Binding an acidic surface on a nucleotidyltransferase domain

A surface that mixes carboxylates with exposed hydrophobic side chains poses a chemical problem. Covering the nonpolar groups is generally favorable, but stripping water from the charges beside them is costly. The site studied here, on a nucleotidyltransferase domain from Bacillota, had this mixed character across a helical face, a short strand and nearby loops. The binder was a nanobody (VHH).

Target sequence: MPDRIHNIIYQFSQQLKDIMESKLTKVIVYGSYARGDYNSSSDVDVMILVKMSDNEIKKIENQVYDLAFDIEMDTGVDISPIIKNEEQYEYWLDTLPFYKNIHEEGVIVNG

Starting nanobody sequence: EVQLVESGGGVVQPGGSLRLSCAASGFTFRRVFMYWYRQAAGIERELIASISPHGETYYADSVKGRFTISRDNSENTMYLQMNSLRAEDTGLYYCVKRPPVGFPIPPGEPRRHWGQGTLVTVSS

This is the structural model for those sequences.
Amino acid sequence: MPDRIHNIIYQFSQQLKDIMESKLTKVIVYGSYARGDYNSSSDVDVMILVKMSDNEIKKIENQVYDLAFDIEMDTGVDISPIIKNEEQYEYWLDTLPFYKNIHEEGVIVNG
Amino acid sequence: EVQLVESGGGVVQPGGSLRLSCAASGFTFRRVFMYWYRQAAGIERELIASISPHGETYYADSVKGRFTISRDNSENTMYLQMNSLRAEDTGLYYCVKRPPVGFPIPPGEPRRHWGQGTLVTVSS
Repeated sequence: MPDRIHNIIYQFSQQLKDIMESKLTKVIVYGSYARGDYNSSSDVDVMILVKMSDNEIKKIENQVYDLAFDIEMDTGVDISPIIKNEEQYEYWLDTLPFYKNIHEEGVIVNG
Repeated sequence: EVQLVESGGGVVQPGGSLRLSCAASGFTFRRVFMYWYRQAAGIERELIASISPHGETYYADSVKGRFTISRDNSENTMYLQMNSLRAEDTGLYYCVKRPPVGFPIPPGEPRRHWGQGTLVTVSS
């Protein structure tokens, strides 16, 4: 993963803490940037693990999407965030290939 | 099938106004970021305005204060109101979308879908 992308996602994670405070547990880059097979049109896939219920996530998810949008406008870097409850992610980790792939190939930027 | 169809382009005098429309189909319109790009002859495509699924907007400095992006999620349509048009605004205007937010992007899904463009000519 390029240093510029890592720094942008690290700053994203710091701003996520302003929204979520102690409920933010991990920020994980996955997909092509984690594997190293990205191209000029690739977005940065980001898993955001939180100590929040689905209802709590719904209340703040638009703020997260708007933050990712602001970073895209400032930097030209497309961010594709997904917000999931950490316990639910860990519960399904060995069952769902998507979560298993994130666990195996993901790059933890915060957490 | 994703379709983005721009309309509203035409010839207008400097200082005039145009309103562009982008009719969208084949996806959940209210869940995607939408964009207007323009391309003048011999120049790289320029992002000029963007709008989030719930209406947060961004404008390039070159158009800020003169252009207004909006969306009508009930009609699956995005708009660009262009006021105080200048010769430098002449170009092909593209409607662009990203995949829906909050869900995994399927492998092979394009990161951007582009419309065919609508031509805006500002000349006296």

The structures and binding effects described here, however plausible, were computed and not measured. Residues are numbered sequentially along each chain, without an antibody numbering scheme. Every mutation was in the binder, and target residues are identified as such. Each design was built on and compared with the template, meaning the best design up to that point.

1. The P104L+I105L mutant looked like a step backward in predicted binding. In the template's CDR3, P104 rested against target I82 and F98, while I105 only grazed target D43, D45 and S80. The mutant could not be placed reliably on the target, so its contacts were unknown. Losing the rigid proline ring may have loosened the loop, but the two mutations were not separated, and neither was kept.

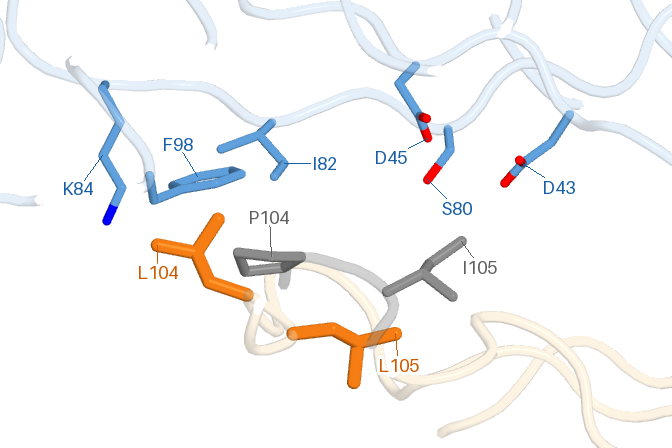
P104L+I105L, with old side chains in gray, new ones in orange, and target D43, D45, S80, I82, K84 and F98 in blue. Throughout, dashed lines are the polar contacts of just the one model drawn; the text goes by what most predictions agree on, which may be fewer bonds.

2. After R112H, the binder was predicted to bind more loosely. R112 in CDR3 had formed salt bridges with target E72 and D78, and no dependable pose emerged without it. Histidine is shorter than arginine and mostly uncharged at neutral pH, so it probably could not satisfy these carboxylates. The starting sequence remained the template.

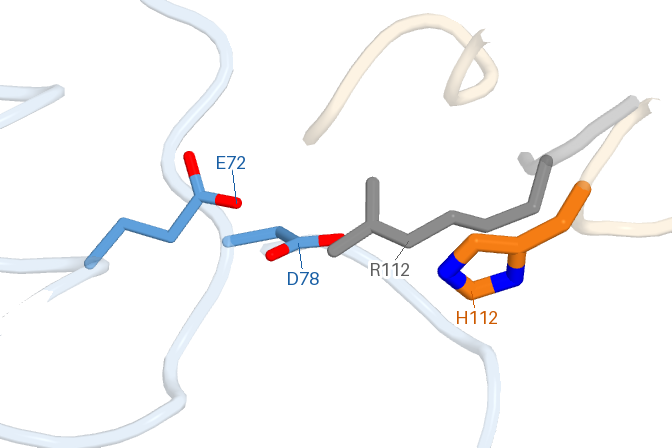
R112H, laid onto the template's pose, with target E72 and D78.

3. Against the template, H54G was predicted to make a far better binder. H54 in CDR2 had pressed against target N62 and D66 and hydrogen-bonded to the latter, whereas glycine hardly reached either. Binder S52 now hydrogen-bonded to target D66, and binder R31 gained a salt bridge to target E61 and a hydrogen bond to target Y65. Packing of L47 on target M73 and of R111 on target D43 was lost. Glycine may have let the loop settle against the helix by removing bulk or freeing the backbone. This design became the template.

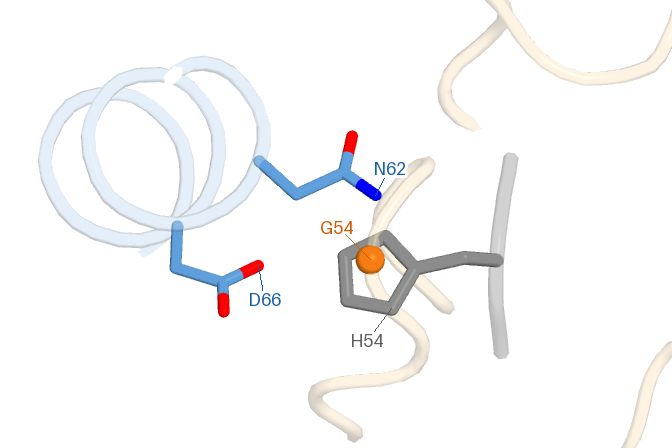
H54G beside target N62 and D66.

4. In mutant F103V+I105R, predicted target binding was enhanced. Position 103 in CDR3 only brushed target I82 with either side chain. At position 105, a marginal isoleucine contact became an arginine salt bridge to target D43, although R31 lost its bridge to target E61. The new charge pair was a plausible source of the gain, but neither mutation was tested alone. Both were carried forward.

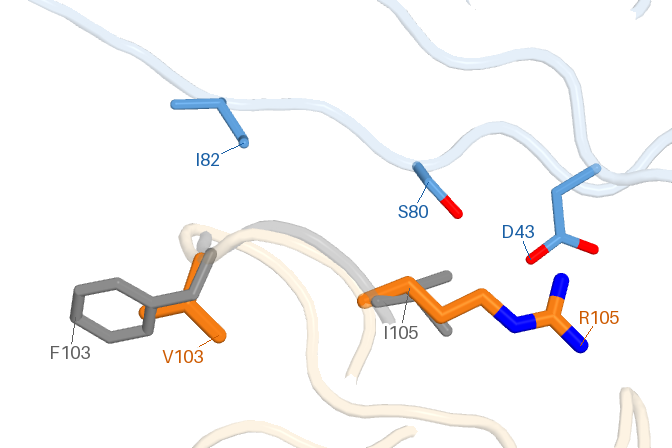
F103V+I105R with target D43, S80 and I82.

5. S50V+R111N pushed predicted binding sharply downward. S50 in CDR2 had sat against target F69 and M73, while R111 in CDR3 touched target S41 and paired with target D78. The mutant gave no trustworthy model of the complex. Valine might have crowded the helix, and asparagine could not supply a salt bridge, but the share due to each was unknown. Both were discarded.

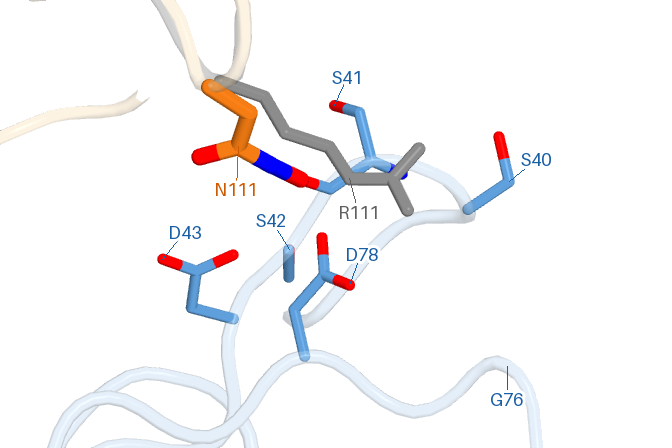
R111N with target S40, S41, S42, D43, G76 and D78.

6. The Y58A mutant looked like a wash in the predictions. Alanine at this CDR2 position still touched target F69 and M73, as tyrosine had, while binder F33 lost contact with target A68. The aromatic ring thus seemed to add little net benefit, despite lying against a hydrophobic patch. The template kept Y58.

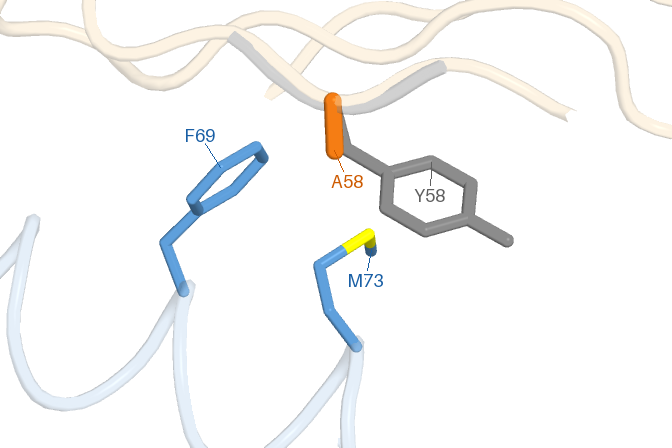
Y58A beside target F69 and M73.

7. After E56K, the binder was expected to bind more tightly. E56 in CDR2 had held a negative charge close to target D66 and D70. Lysine preserved the packing against target D66 and F69 and added a salt bridge to target D70, though F33 lost its contact with target A68. Turning repulsion into attraction, with a side chain still long enough to pack, probably explained the gain. K56 joined the template.

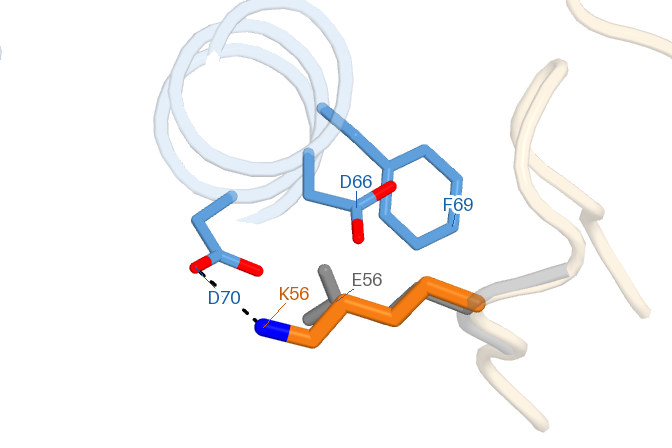
E56K with target D66, F69 and D70.

8. Compared with the new template, S52I was predicted to give a poorer binder. S52 in CDR2 had hydrogen-bonded to target D66 and touched target F69. Isoleucine contacted both but had no hydroxyl to offer, and the contact with target M73 passed from binder S50 to framework residue L47. Covering a carboxylate while removing its hydrogen bond was the likely cost, and serine stayed.

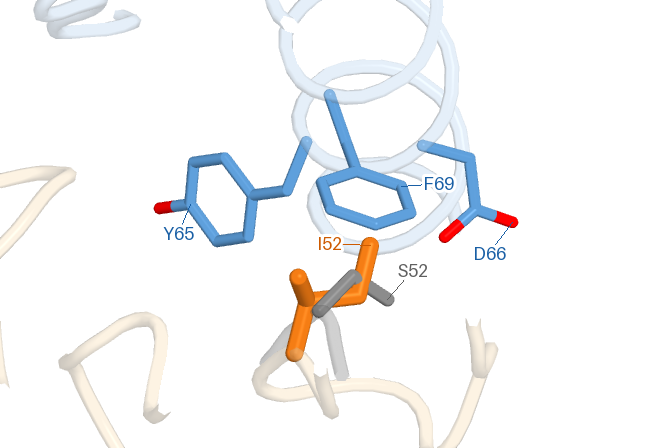
S52I with target Y65, D66 and F69.

9. In mutant V101Y, computed binding was greatly diminished. V101 in CDR3 had nestled against target Y65 and P81, and tyrosine reached these plus target A68. Binder Y35 gained contact with target F69, and L47 replaced S50 against target M73, but S52 lost its hold on target D66 and F69. The large ring may have shifted the binder enough to disturb CDR2, and it was not kept.

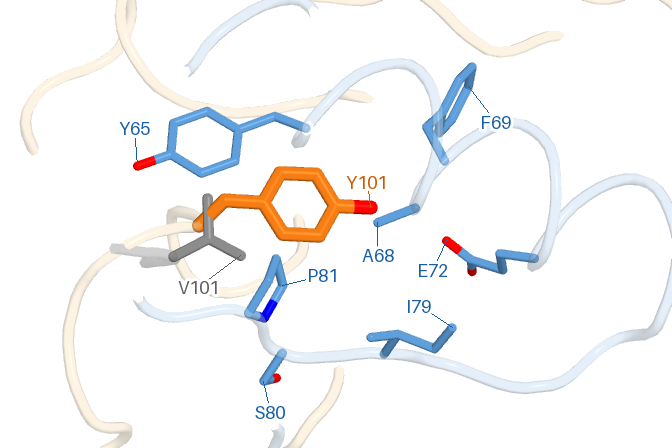
V101Y among target residues including Y65, A68, F69 and P81.

10. V101P drove modelled binding steeply downward. Proline retained valine's contacts with target Y65 and P81, and binder L47 gained one with target M73, so the contacts did not explain the result. Proline restricts the backbone and removes its amide hydrogen, which may have strained this part of CDR3. Valine remained in the template.

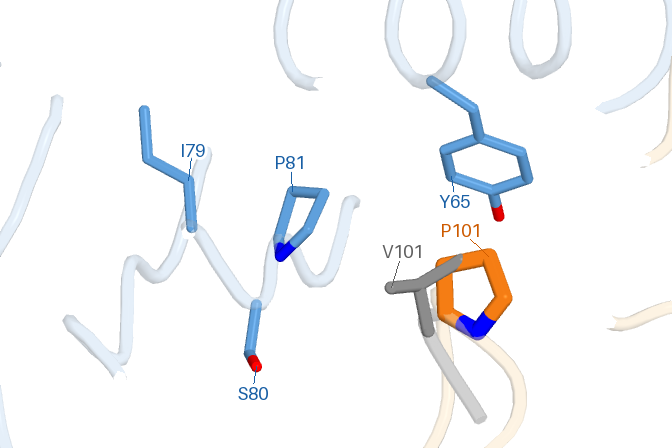
V101P with target Y65, I79, S80 and P81.

11. The R31Y mutant looked about even with the template in predicted binding. By this stage R31 in CDR1 only skimmed target E61 and Y65. Tyrosine packed against both and hydrogen-bonded to the glutamate, while F33 gained packing on target A68 and K56 on target D70. These additions brought no clear advantage, perhaps because they merely replaced interactions with water, and R31 was retained.

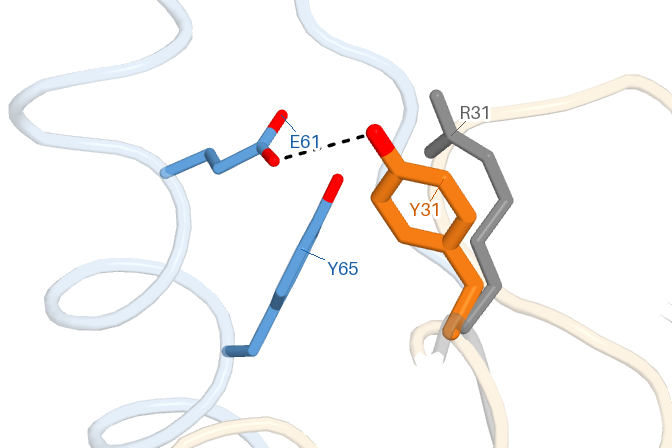
R31Y beside target E61 and Y65.

12. After S52D, the binder was predicted to hold the target more loosely. Aspartate still touched target F69, but it replaced the serine hydrogen bond to target D66 with a close approach of two negative charges. That penalty apparently outweighed a new salt bridge from R105 to target D45 and packing of F33 on target A68. The template was unchanged.

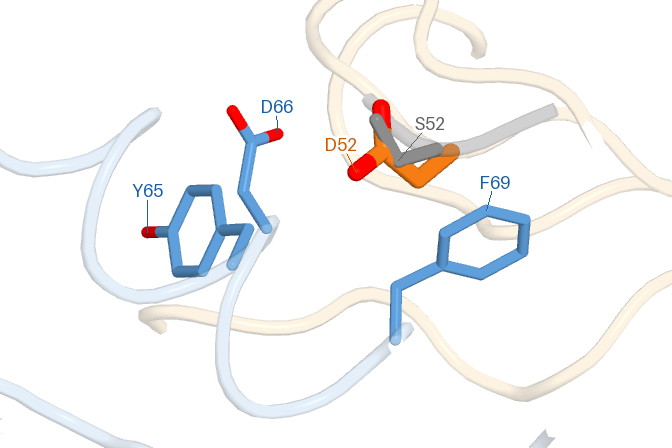
S52D with target Y65, D66 and F69.

13. Against the template, V32I+S52G was predicted to leave a weaker binder, and it was set aside. Position 32 in CDR1 made no consistent target contact before or after. Glycine at 52 lost the hydrogen bond to target D66 and scarcely met target F69. Binder F33 traded target Y65 for A68, K56 gained packing on target D70, and R105 bridged to target D45. An effect of V32I could not be excluded, but every replacement of S52 had removed the same hydrogen bond, suggesting that it mattered.

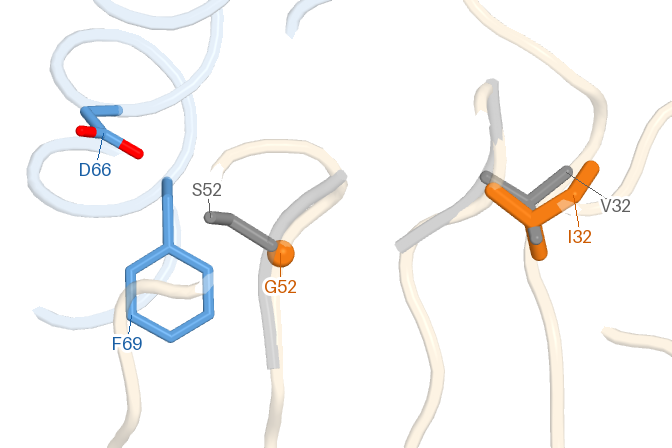
V32I+S52G with target D66 and F69.

14. In mutant V103P, predicted binding was much reduced. Neither valine nor proline did more than graze target I82, but the neighbors in CDR3 suffered. V101 lost its packing on target P81, G102 lost its backbone hydrogen bond to that residue, and P104 came away from target I82. New contacts from K56 to target D70 and R105 to target D45 did not compensate. Proline probably bent the loop away from the target strand, and V103 was kept.

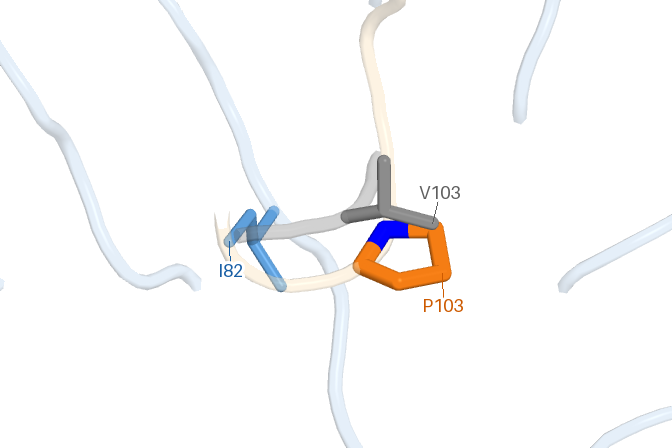
V103P beside target I82.

15. G54K pushed computed binding far downward. Lysine packed against target N62, which glycine had hardly reached, and L47 gained contact with target M73. However, P53 left target Y65, and both the V101 packing and the G102 backbone hydrogen bond to target P81 disappeared. Even near an acidic helix, a positive charge seemed unable to repay the loss of glycine's small size or flexibility. G54 stayed.

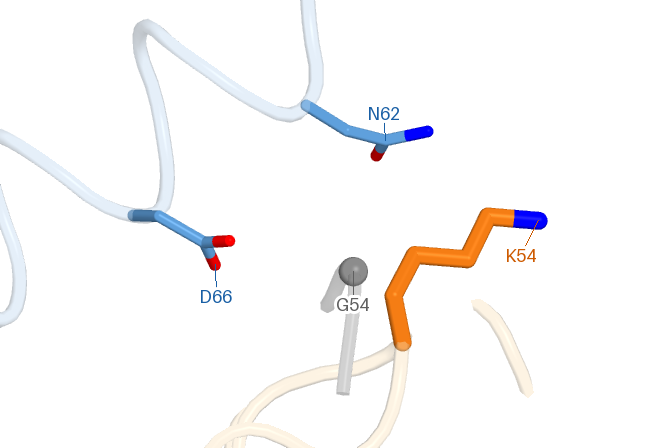
G54K with target N62 and D66.

16. The P53Q mutant looked like a draw in predicted binding. Glutamine at this CDR2 position kept proline's contact with target Y65 and added a hydrogen bond to target N62. K56 gained packing on target D70, while F33 lost it on target Y65 and R98 on target D78. Gains and losses may have cancelled, and the template retained proline.

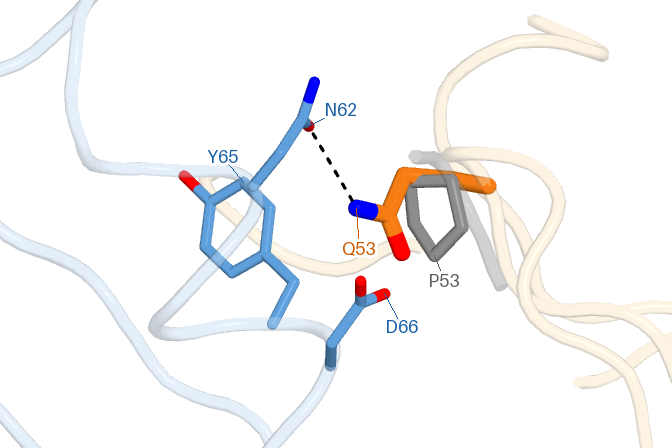
P53Q with target N62, Y65 and D66.

17. After V101E, the binder was expected to bind far more loosely. Glutamate kept valine's contact with target Y65 but lost target P81. Binder R98 also lost its hydrogen bond to target S80, although R111 gained packing on target D78. A carboxylate probably suited neither these nonpolar contacts nor the acidic surroundings. Together with the tyrosine and proline results, this suggested a need for a compact hydrophobic residue with an ordinary backbone, and valine was retained.

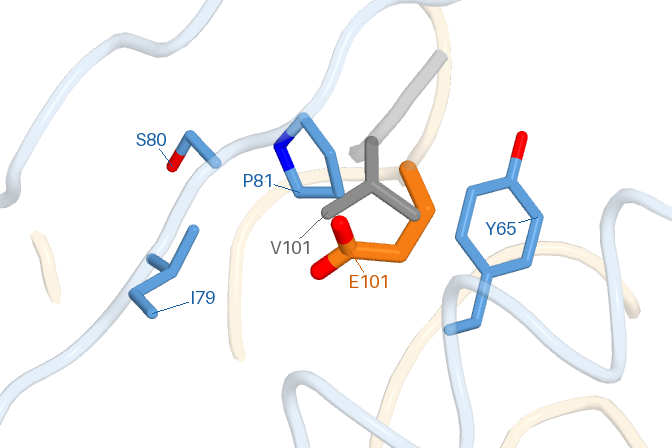
V101E with target Y65, I79, S80 and P81.

18. Relative to the template, G54M was predicted to make a much poorer binder, and it was dropped. Like lysine, methionine turned glycine's faint contact with target N62 into packing, while P53 lost contact with target Y65. K56 gained packing on target D70. Because methionine is neutral, charge alone could not account for the pattern. Histidine, lysine and methionine all ranked far below glycine, which pointed to limited room or a need for backbone freedom.

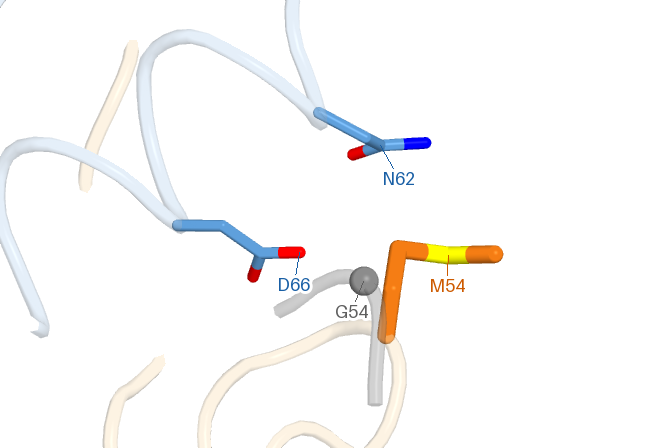
G54M beside target N62 and D66.

19. In mutant F33S+G102P, modelled binding was severely diminished. F33 in CDR1 had lain against target Y65 and F69, and G102 in CDR3 had made a backbone-to-backbone hydrogen bond with target P81. The mutant's position on the target was too uncertain to assign contacts. Serine lacks the aromatic surface and proline lacks the amide hydrogen for that bond, so either or both could have been responsible. Neither was adopted.

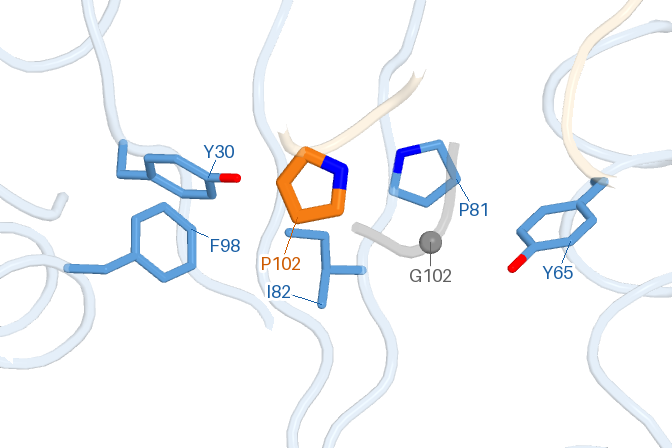
G102P, laid onto the template's pose, with target residues including Y65, P81, I82 and F98.

The best design overall was design 7, which carried H54G+E56K+F103V+I105R. Its predicted binding was far better than that of the starting nanobody, and its interface was modelled with confidence.

Final nanobody sequence: EVQLVESGGGVVQPGGSLRLSCAASGFTFRRVFMYWYRQAAGIERELIASISPGGKTYYADSVKGRFTISRDNSENTMYLQMNSLRAEDTGLYYCVKRPPVGVPRPPGEPRRHWGQGTLVTVSS

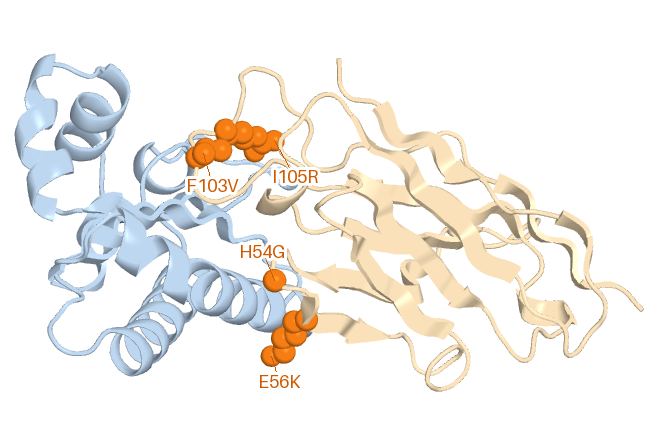
The whole final complex, with the target in pale blue, the binder in pale orange and the side chains that differ from the start as orange spheres.

For this target, the predictions favored long, positively charged side chains placed where they could reach carboxylates. Binder K56 paired with target D70, R98 with target E72, R105 with target D43, R111 with target D78, and R112 with target E72 and D78. Single mutations supported the roles of K56 and R112, while the others rested on modelled contacts or paired mutations. Among the untested contacts, R30 paired with target E61, Y35 hydrogen-bonded to target E72, and R98 also hydrogen-bonded to target I79 and S80.

Against the helix, the predictions favored a close fit, with glycine at binder position 54 and a small hydrogen-bond donor, serine, at 52 facing target D66. The aromatic ring of binder F33 covered target Y65 and F69. Along the strand, they favored compact, hydrophobic V101 in a loop that let G102 bond to the backbone of target P81 and P104 rest on target I82 and F98. Binder positions 31, 53 and 58 each tolerated the one substitution tried.

The predictions argued against acidic residues at binder positions 52, 56 and 101, bulky ones at 52, 54 and 101, proline at 101 or 103, and the loss of arginine at 112. They favored matching the target's charges while preserving the fit of the loops, and extra contacts alone were a poor guide to a better design.